Mutating an antibody Fv against a Lactococcus Xre-family regulator

The target, an Xre-family transcriptional regulator from Lactococcus lactis subsp. cremoris: MAEDSLKDFQTLGDNELMEIKGGDLSTNIRNERLAIGLTQNQLAEQLQFSKQAVYNWEKGKCEPNIETLKALATFFNISVNKLIR

The starting Fv: VH: QVQLVESGGGVVRPGRSLRLSCAASGFPVLAQIMNWVRQAPGKGLEWVAYIKQRTDDKYYRDSVKGRFTISRDDSKNTLYLQMNSLRTEDTAVYYCARDFMKLGPSGILYTDMDVWGLGTTVTVSS VL: DIVMTQSPLSLSVTPGEPASISCRSSQSVLNSNGLNLLDWYLQKPGHSPQLLIYLGSNRYSGVPDRFSGSGSGTEYTLKISRVEAEDVGVYYCMQYYRTSTTFGQGTKLEIK

Computed backbone of the complex, before any changes:
Amino acid sequence: MAEDSLKDFQTLGDNELMEIKGGDLSTNIRNERLAIGLTQNQLAEQLQFSKQAVYNWEKGKCEPNIETLKALATFFNISVNKLIR
Amino acid sequence: QVQLVESGGGVVRPGRSLRLSCAASGFPVLAQIMNWVRQAPGKGLEWVAYIKQRTDDKYYRDSVKGRFTISRDDSKNTLYLQMNSLRTEDTAVYYCARDFMKLGPSGILYTDMDVWGLGTTVTVSS
Amino acid sequence: DIVMTQSPLSLSVTPGEPASISCRSSQSVLNSNGLNLLDWYLQKPGHSPQLLIYLGSNRYSGVPDRFSGSGSGTEYTLKISRVEAEDVGVYYCMQYYRTSTTFGQGTKLEIK
Repeated sequence: MAEDSLKDFQTLGDNELMEIKGGDLSTNIRNERLAIGLTQNQLAEQLQFSKQAVYNWEKGKCEPNIETLKALATFFNISVNKLIR
Repeated sequence: QVQLVESGGGVVRPGRSLRLSCAASGFPVLAQIMNWVRQAPGKGLEWVAYIKQRTDDKYYRDSVKGRFTISRDDSKNTLYLQMNSLRTEDTAVYYCARDFMKLGPSGILYTDMDVWGLGTTVTVSS
Repeated sequence: DIVMTQSPLSLSVTPGEPASISCRSSQSVLNSNGLNLLDWYLQKPGHSPQLLIYLGSNRYSGVPDRFSGSGSGTEYTLKISRVEAEDVGVYYCMQYYRTSTTFGQGTKLEIK
């Protein structure tokens, strides 16, 4: 078993990937960002997202793809389940 | 600008305690993995501890486990290293370093210690 | 613990000549995603360490292109194609595979 330098790599199950829907995700992304004290611009710059993408995710206008969700969950140091629920 | 400033070093006898501080500016310490790295006089770099972003998950080198505690105070944006039961082999310059998390190839996160403080000196001698 | 062994420990180079520093790990630091979890740092005299190379081979922002990193798994090399006076200092490899973080012993580079 390998744990990476990010000190824990989290993996979604296939059912969780198929169930990523709804407004809870946008609210959770916003709340997790605010909880660690980053602005939308700071989050975007650190993880190499566009500023518009972060804005749109938090407004619920679109959803991050699965690789981006995994990156967000790892960055926030939470499980993907906690982020999408 | 992003900056780290260590303080709290000094000269103490074996068995005593010190608390090191690392004041951060330009970013929230809660958002990053934060490290303490030390360097004994004339020796190489030695990782001491890190604390994960957002949580209190903490990791230590074996030789300090049970004696040192890494922590942070989010309201002061400051990282700490509480050093108890100090030994002569703990004599070193202590650096704090930010482990900046980035998105790498294939969408996988990795970290690098991109910002270091100037260090604070701890001397443990009889 | 993963032991990182650098060679040579000291290197004296004529300006303009190449330099090569090797780093060997006691076990692979290549993760399951194909990333080499190995960085190179330079500590100039009187200064804090600075990042040079990340993920085995990528130059950090602002690092001159005369520096290059290569290798995979257990063997890594830092090369300087033409050494300049500002390159003086101690070079460290560092692995950060899993929860472990260890530095090599350092390689001191001096100018002849």

The site spans helical target residues E32, I36, Q46, L47, A71, T74 and F75, nearby loop residues such as L38 and N77, and the N-terminal segment. Binder residues are marked HC (heavy chain) or LC (light chain) and numbered sequentially along each chain; unmarked residues belong to the target. All structures and binding effects here, however plausible, are computed rather than measured.

Each step mutates the reference, the best design so far.

Step 1. Does the HC F100Y/S106L variant lose affinity for the target?

Prediction: No, it gains modelled affinity and becomes the reference. HC Y100 lies against Q46 as the phenylalanine did, and HC position 106 has no lasting contact before or after. The pose shifts, bringing HC Y50, HC T111 and LC Y96 onto M1. Neither mutation can be credited alone.

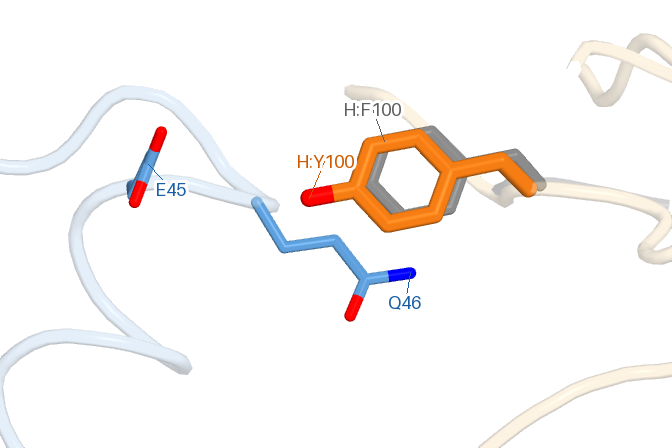
HC F100Y beside target E45 and Q46, with the old side chain gray, the new one orange and target residues blue. Throughout, dashed lines are the polar contacts of just the one model drawn; the description keeps to bonds found in a majority of the models.

Step 2. Should I prioritize HC L30G/Q53H/Y100N/G107P when choosing which binders to make?

Prediction: No, deprioritize it; predicted binding falls sharply. In the reference, HC L30 touches I36, HC Y100 touches Q46, and HC Q53 hydrogen-bonds to the T74 and F75 backbone. The variant has no reliable pose, so its contacts are unknown.

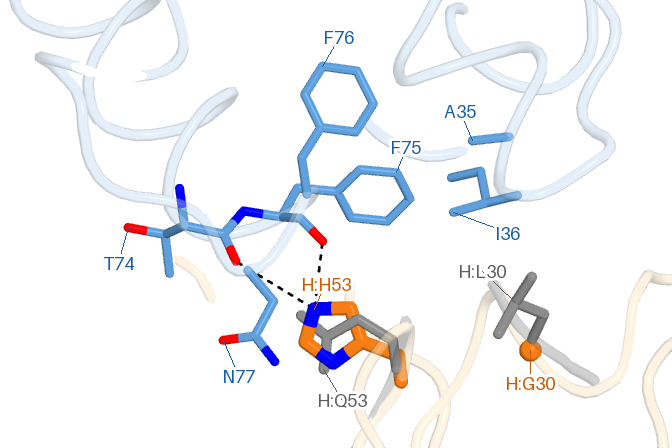
HC Q53H and HC L30G with target A35, I36 and T74 through N77.

Step 3. Is HC A31V/I33L/D57G with LC Y96H an upgrade?

Prediction: No, a large downgrade, with no dependable pose. HC A31 fits against I36 and L38, where valine may be too bulky. HC I33 and LC Y96 both touch M1, however, so the cause could lie there.

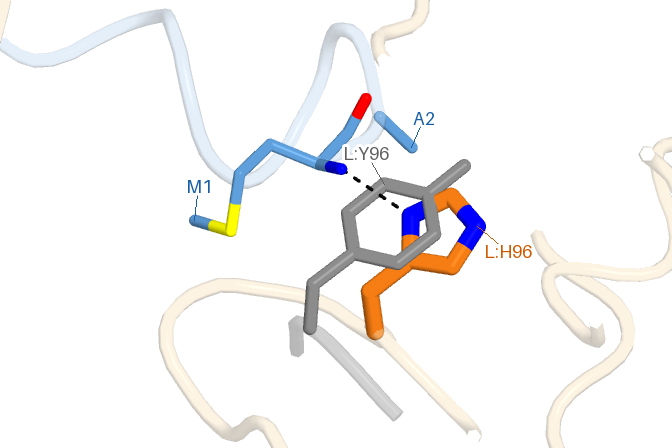
LC Y96H beside target M1 and A2.

Step 4. Can you tell me whether HC Q32E/M101I damages the interface?

Prediction: Yes, binding is expected to suffer badly. The reference hydrogen-bonds to Q46 through HC Q32 and the backbone of HC M101. Glutamate replaces a donor group with a negative charge, a possible cause, though the variant cannot be placed reliably.

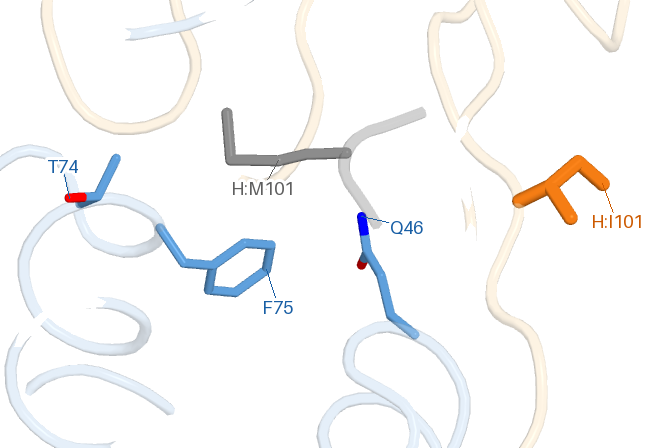
HC M101I, overlaid on the reference pose, near target Q46, T74 and F75.

Step 5. Is HC Q53H/Y100N an improvement over the reference?

Prediction: No, it is a major setback, without a trustworthy pose. This pair is damaging even without the other mutations of step 2. Histidine may miss glutamine's bonds to the T74 and F75 backbone, or asparagine may cover Q46 less well than a ring.

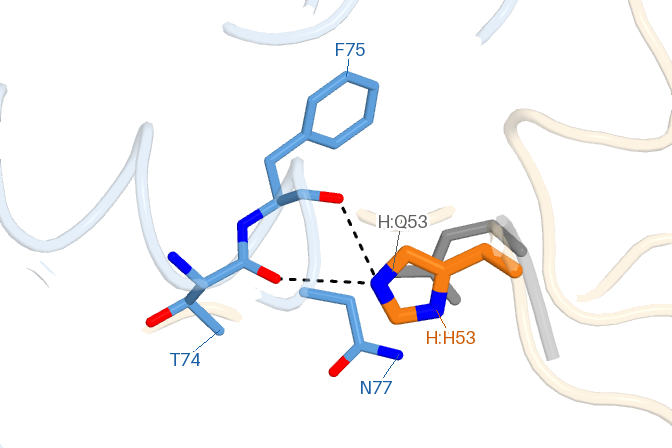
HC Q53H beside target T74, F75 and N77.

Step 6. What does HC L30W/D57A do to binding?

Prediction: It greatly weakens computed binding and leaves the pose uncertain. Tryptophan may not fit where HC L30 meets I36. HC D57 only grazes N77, but its replacement could also matter.

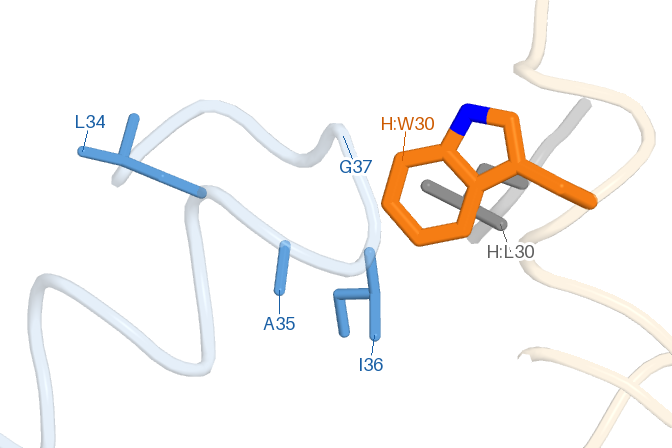
HC L30W beside target L34 through G37.

Step 7. Does the variant with HC Q32L/D57S/T111V and LC Y96N lose affinity?

Prediction: Yes, much of the predicted affinity is lost, and no clear pose emerges. Leucine and valine side chains cannot reproduce the hydrogen bonds from HC Q32 to Q46 and from HC T111 to the M1 backbone, which may contribute.

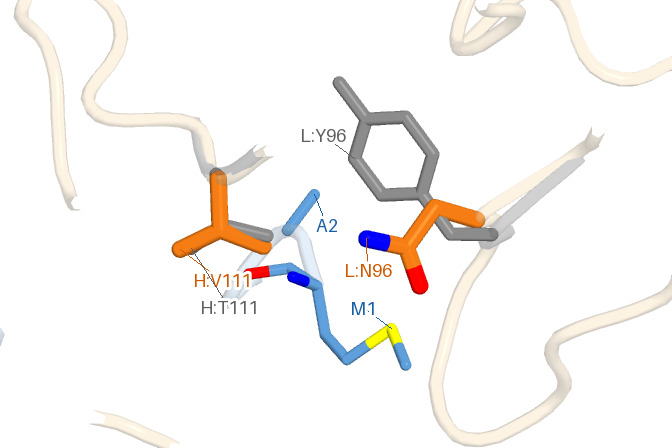
HC T111V and LC Y96N, overlaid on the reference pose, near target M1 and A2.

Step 8. Should I prioritize HC Q53R/K102G?

Prediction: No, expected binding drops steeply, and the pose is unresolved. Arginine may be too long for the place HC Q53 occupies against T74, F75 and N77. HC K102 only brushes Q46, but glycine could loosen its loop.

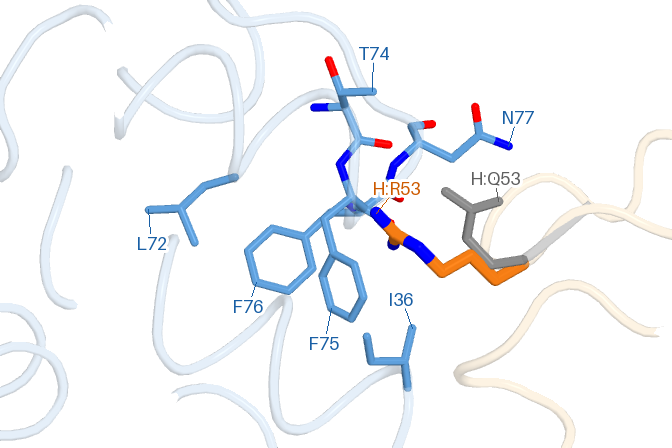
HC Q53R, overlaid on the reference pose, near target I36 and T74 through N77.

Step 9. Is HC L30N/Y50R an upgrade?

Prediction: No, more of a sidegrade, so the reference stays. In a shifted pose, HC N30 trades contact with I36 for a hydrogen bond to the A35 backbone, and HC position 50 moves from M1 to L6. HC D57 gains a bond to N77. Gains and losses appear to cancel.

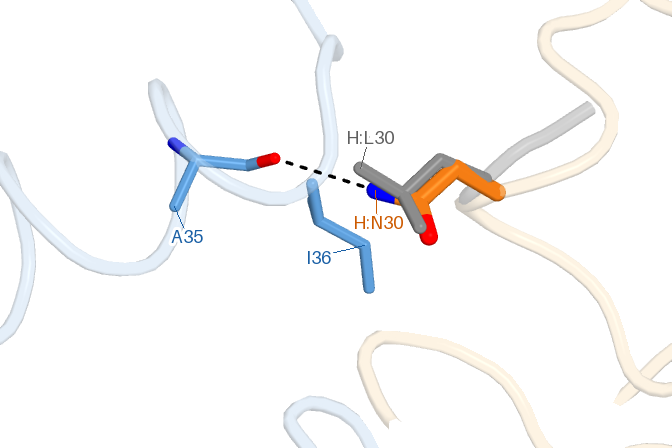
HC L30N beside target A35 and I36.

Step 10. Can you tell me whether HC P28S/Y100P harms the interface?

Prediction: Yes, modelled binding suffers severely, with no credible pose. Serine removes the ring that HC P28 rests on G37 and L38, while proline removes the aromatic group beside Q46 and may distort CDR-H3.

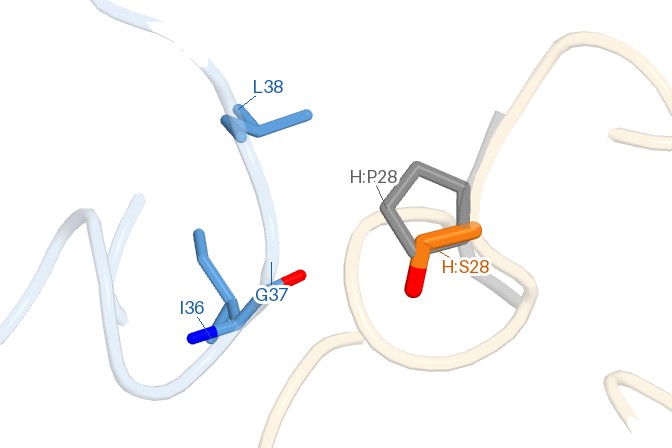
HC P28S, overlaid on the reference pose, near target I36, G37 and L38.

Step 11. Is HC K52Q/Y100Q/L109N with LC L37I an improvement over the reference?

Prediction: No, it falls far behind and cannot be placed with confidence. Glutamine lacks the charge for the salt bridge between HC K52 and E3. Polar asparagine probably also suits A71, T74 and F75 less well than HC L109 does, but no single cause is isolated.

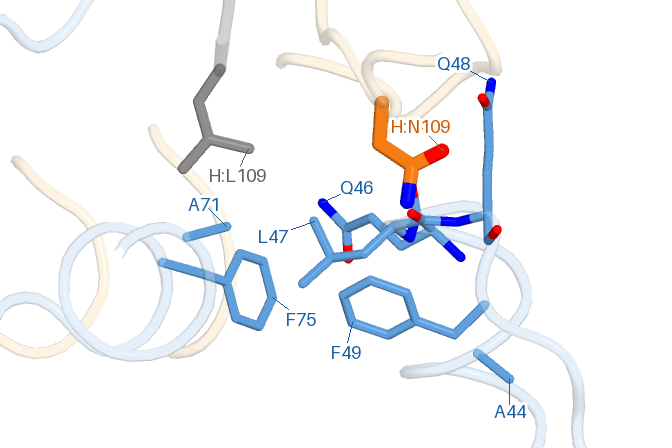
HC L109N, overlaid on the reference pose, near target L47, F49, A71 and F75.

Step 12. What does HC G26Q/R54Y/K102N/T111F do to binding?

Prediction: It weakens predicted binding drastically. Tyrosine cannot keep the salt bridge from HC R54 to E32, nor phenylalanine the hydrogen bond from HC T111 to M1. Without a reliable pose, both remain only possible causes.

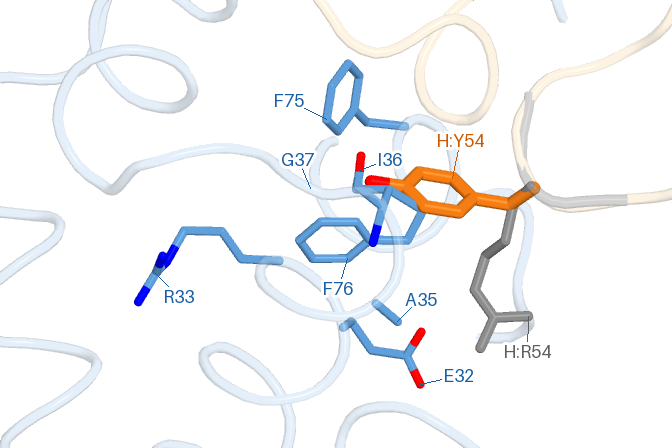
HC R54Y, overlaid on the reference pose, near target E32, I36 and F76.

Step 13. Does the variant with HC P28H/L30T/Q32Y and LC Y96L lose affinity?

Prediction: Yes, the computed loss is large and the pose doubtful. In the reference, these CDR-H1 residues meet I36, G37, L38 and Q46. The larger histidine and tyrosine may crowd that surface.

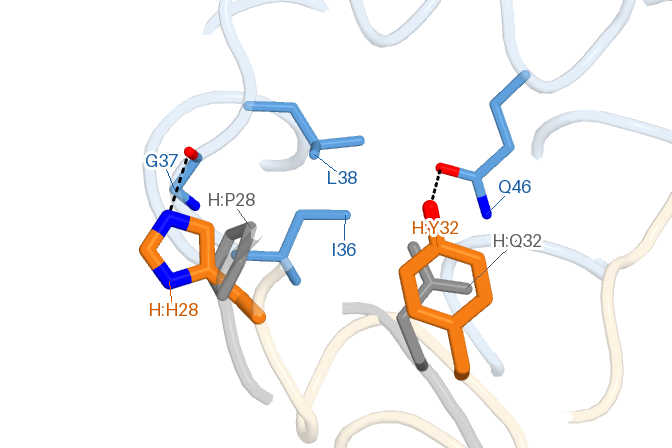
HC P28H/Q32Y with target I36, G37, L38 and Q46.

Step 14. Should I prioritize HC D99M/M101I/K102R/G107P?

Prediction: Yes, prioritize it; predicted binding rises greatly, and it becomes the reference. HC P107 settles against E67, K70 and A71, where glycine had no stable contact, and HC L106 now reaches E67. Proline may also stiffen the loop. HC I101 keeps the contacts with Q46 and F75, and HC R102 skims Q46 as lysine did. HC positions 99 and 111 lose their bonds to M1, which therefore seem dispensable.

The credit cannot be divided. Still, HC G107P and HC M101I also appear in steps 2 and 4, suggesting that their partners caused those losses.

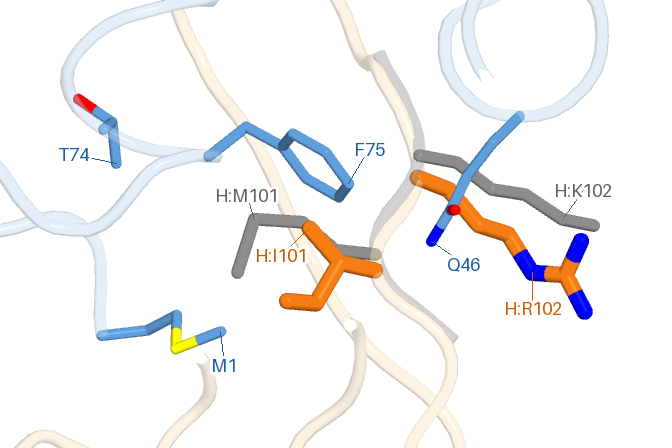
HC M101I/K102R with target M1, Q46, T74 and F75.

Step 15. Is HC T55S/D112Y an upgrade?

Prediction: Yes, an upgrade, and the new reference. HC S55 gives up threonine's hydrogen bond to N77, and HC position 112 still makes no lasting contact. The benefit may be indirect, since HC R54 gains hydrogen bonds with F76 and N77, and HC R102 with the E45 backbone.

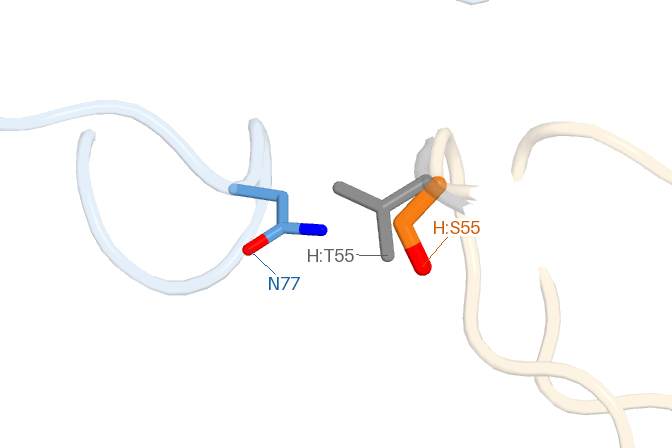
HC T55S near target N77, with the earlier binder overlaid on the new pose.

Step 16. Can you tell me whether HC K52H/L109M damages the interface?

Prediction: Yes, binding is expected to suffer heavily. HC H52 loses lysine's salt bridge, which in this reference is with D8. HC M109 keeps T74 and F75 but exchanges F9 for L47 and A71. Hydrogen bonds to S5, Q46 and T74 disappear elsewhere, and either mutation could be responsible.

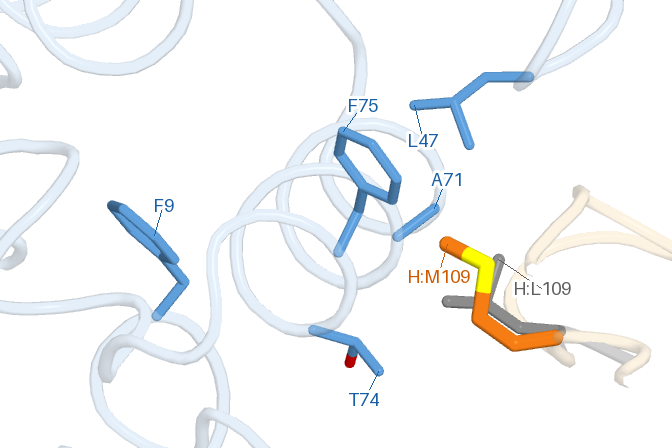
HC L109M among target F9, L47, A71, T74 and F75.

Step 17. Is HC R54N/Y100I an improvement over the reference?

Prediction: No, it is a step backward. HC N54 still meets I36 and the F76 backbone but loses the E32 salt bridge and the N77 bond. HC I100 still touches Q46, so the missing arginine is the likelier, though unproven, cause.

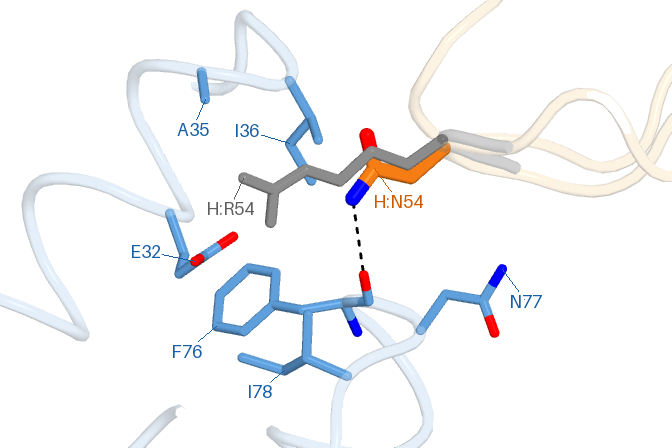
HC R54N with target E32, I36, F76 and N77.

The best design overall comes from step 15 and carries HC T55S/D99M/F100Y/M101I/K102R/S106L/G107P/D112Y. It has a confidently modelled interface and is predicted to bind far better than the start.

Its sequence: VH: QVQLVESGGGVVRPGRSLRLSCAASGFPVLAQIMNWVRQAPGKGLEWVAYIKQRSDDKYYRDSVKGRFTISRDDSKNTLYLQMNSLRTEDTAVYYCARMYIRLGPLPILYTYMDVWGLGTTVTVSS VL: DIVMTQSPLSLSVTPGEPASISCRSSQSVLNSNGLNLLDWYLQKPGHSPQLLIYLGSNRYSGVPDRFSGSGSGTEYTLKISRVEAEDVGVYYCMQYYRTSTTFGQGTKLEIK

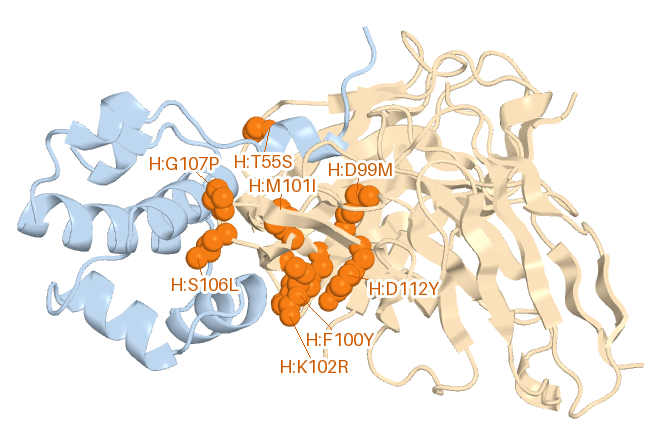
The final complex, with the target pale blue, the binder pale orange and side chains that differ from the start as orange spheres.

Against this target, the predictions favor an interface carried mostly by the heavy chain. Compact nonpolar HC P28 and HC A31 cover the I36 to L38 stretch. Hydrophobic HC I101, HC L103, HC P107 and HC L109 spread over F9, L47, F49, A71 and F75. HC Q32 and HC Q53 supply neutral amides for Q46 and the T74 and F75 backbone, with aromatic HC Y100 beside Q46. Positive HC K52 and HC R54 pair with D8 and E32, while HC R102 bonds to E45, Q46 and Q48.

The predictions disfavor variants that remove those salt bridges, replace either glutamine, lose the aromatic ring at HC position 100 or add bulk to CDR-H1. They tolerate giving up the bonds to M1. Because every step combines mutations, these preferences for single positions remain inferences.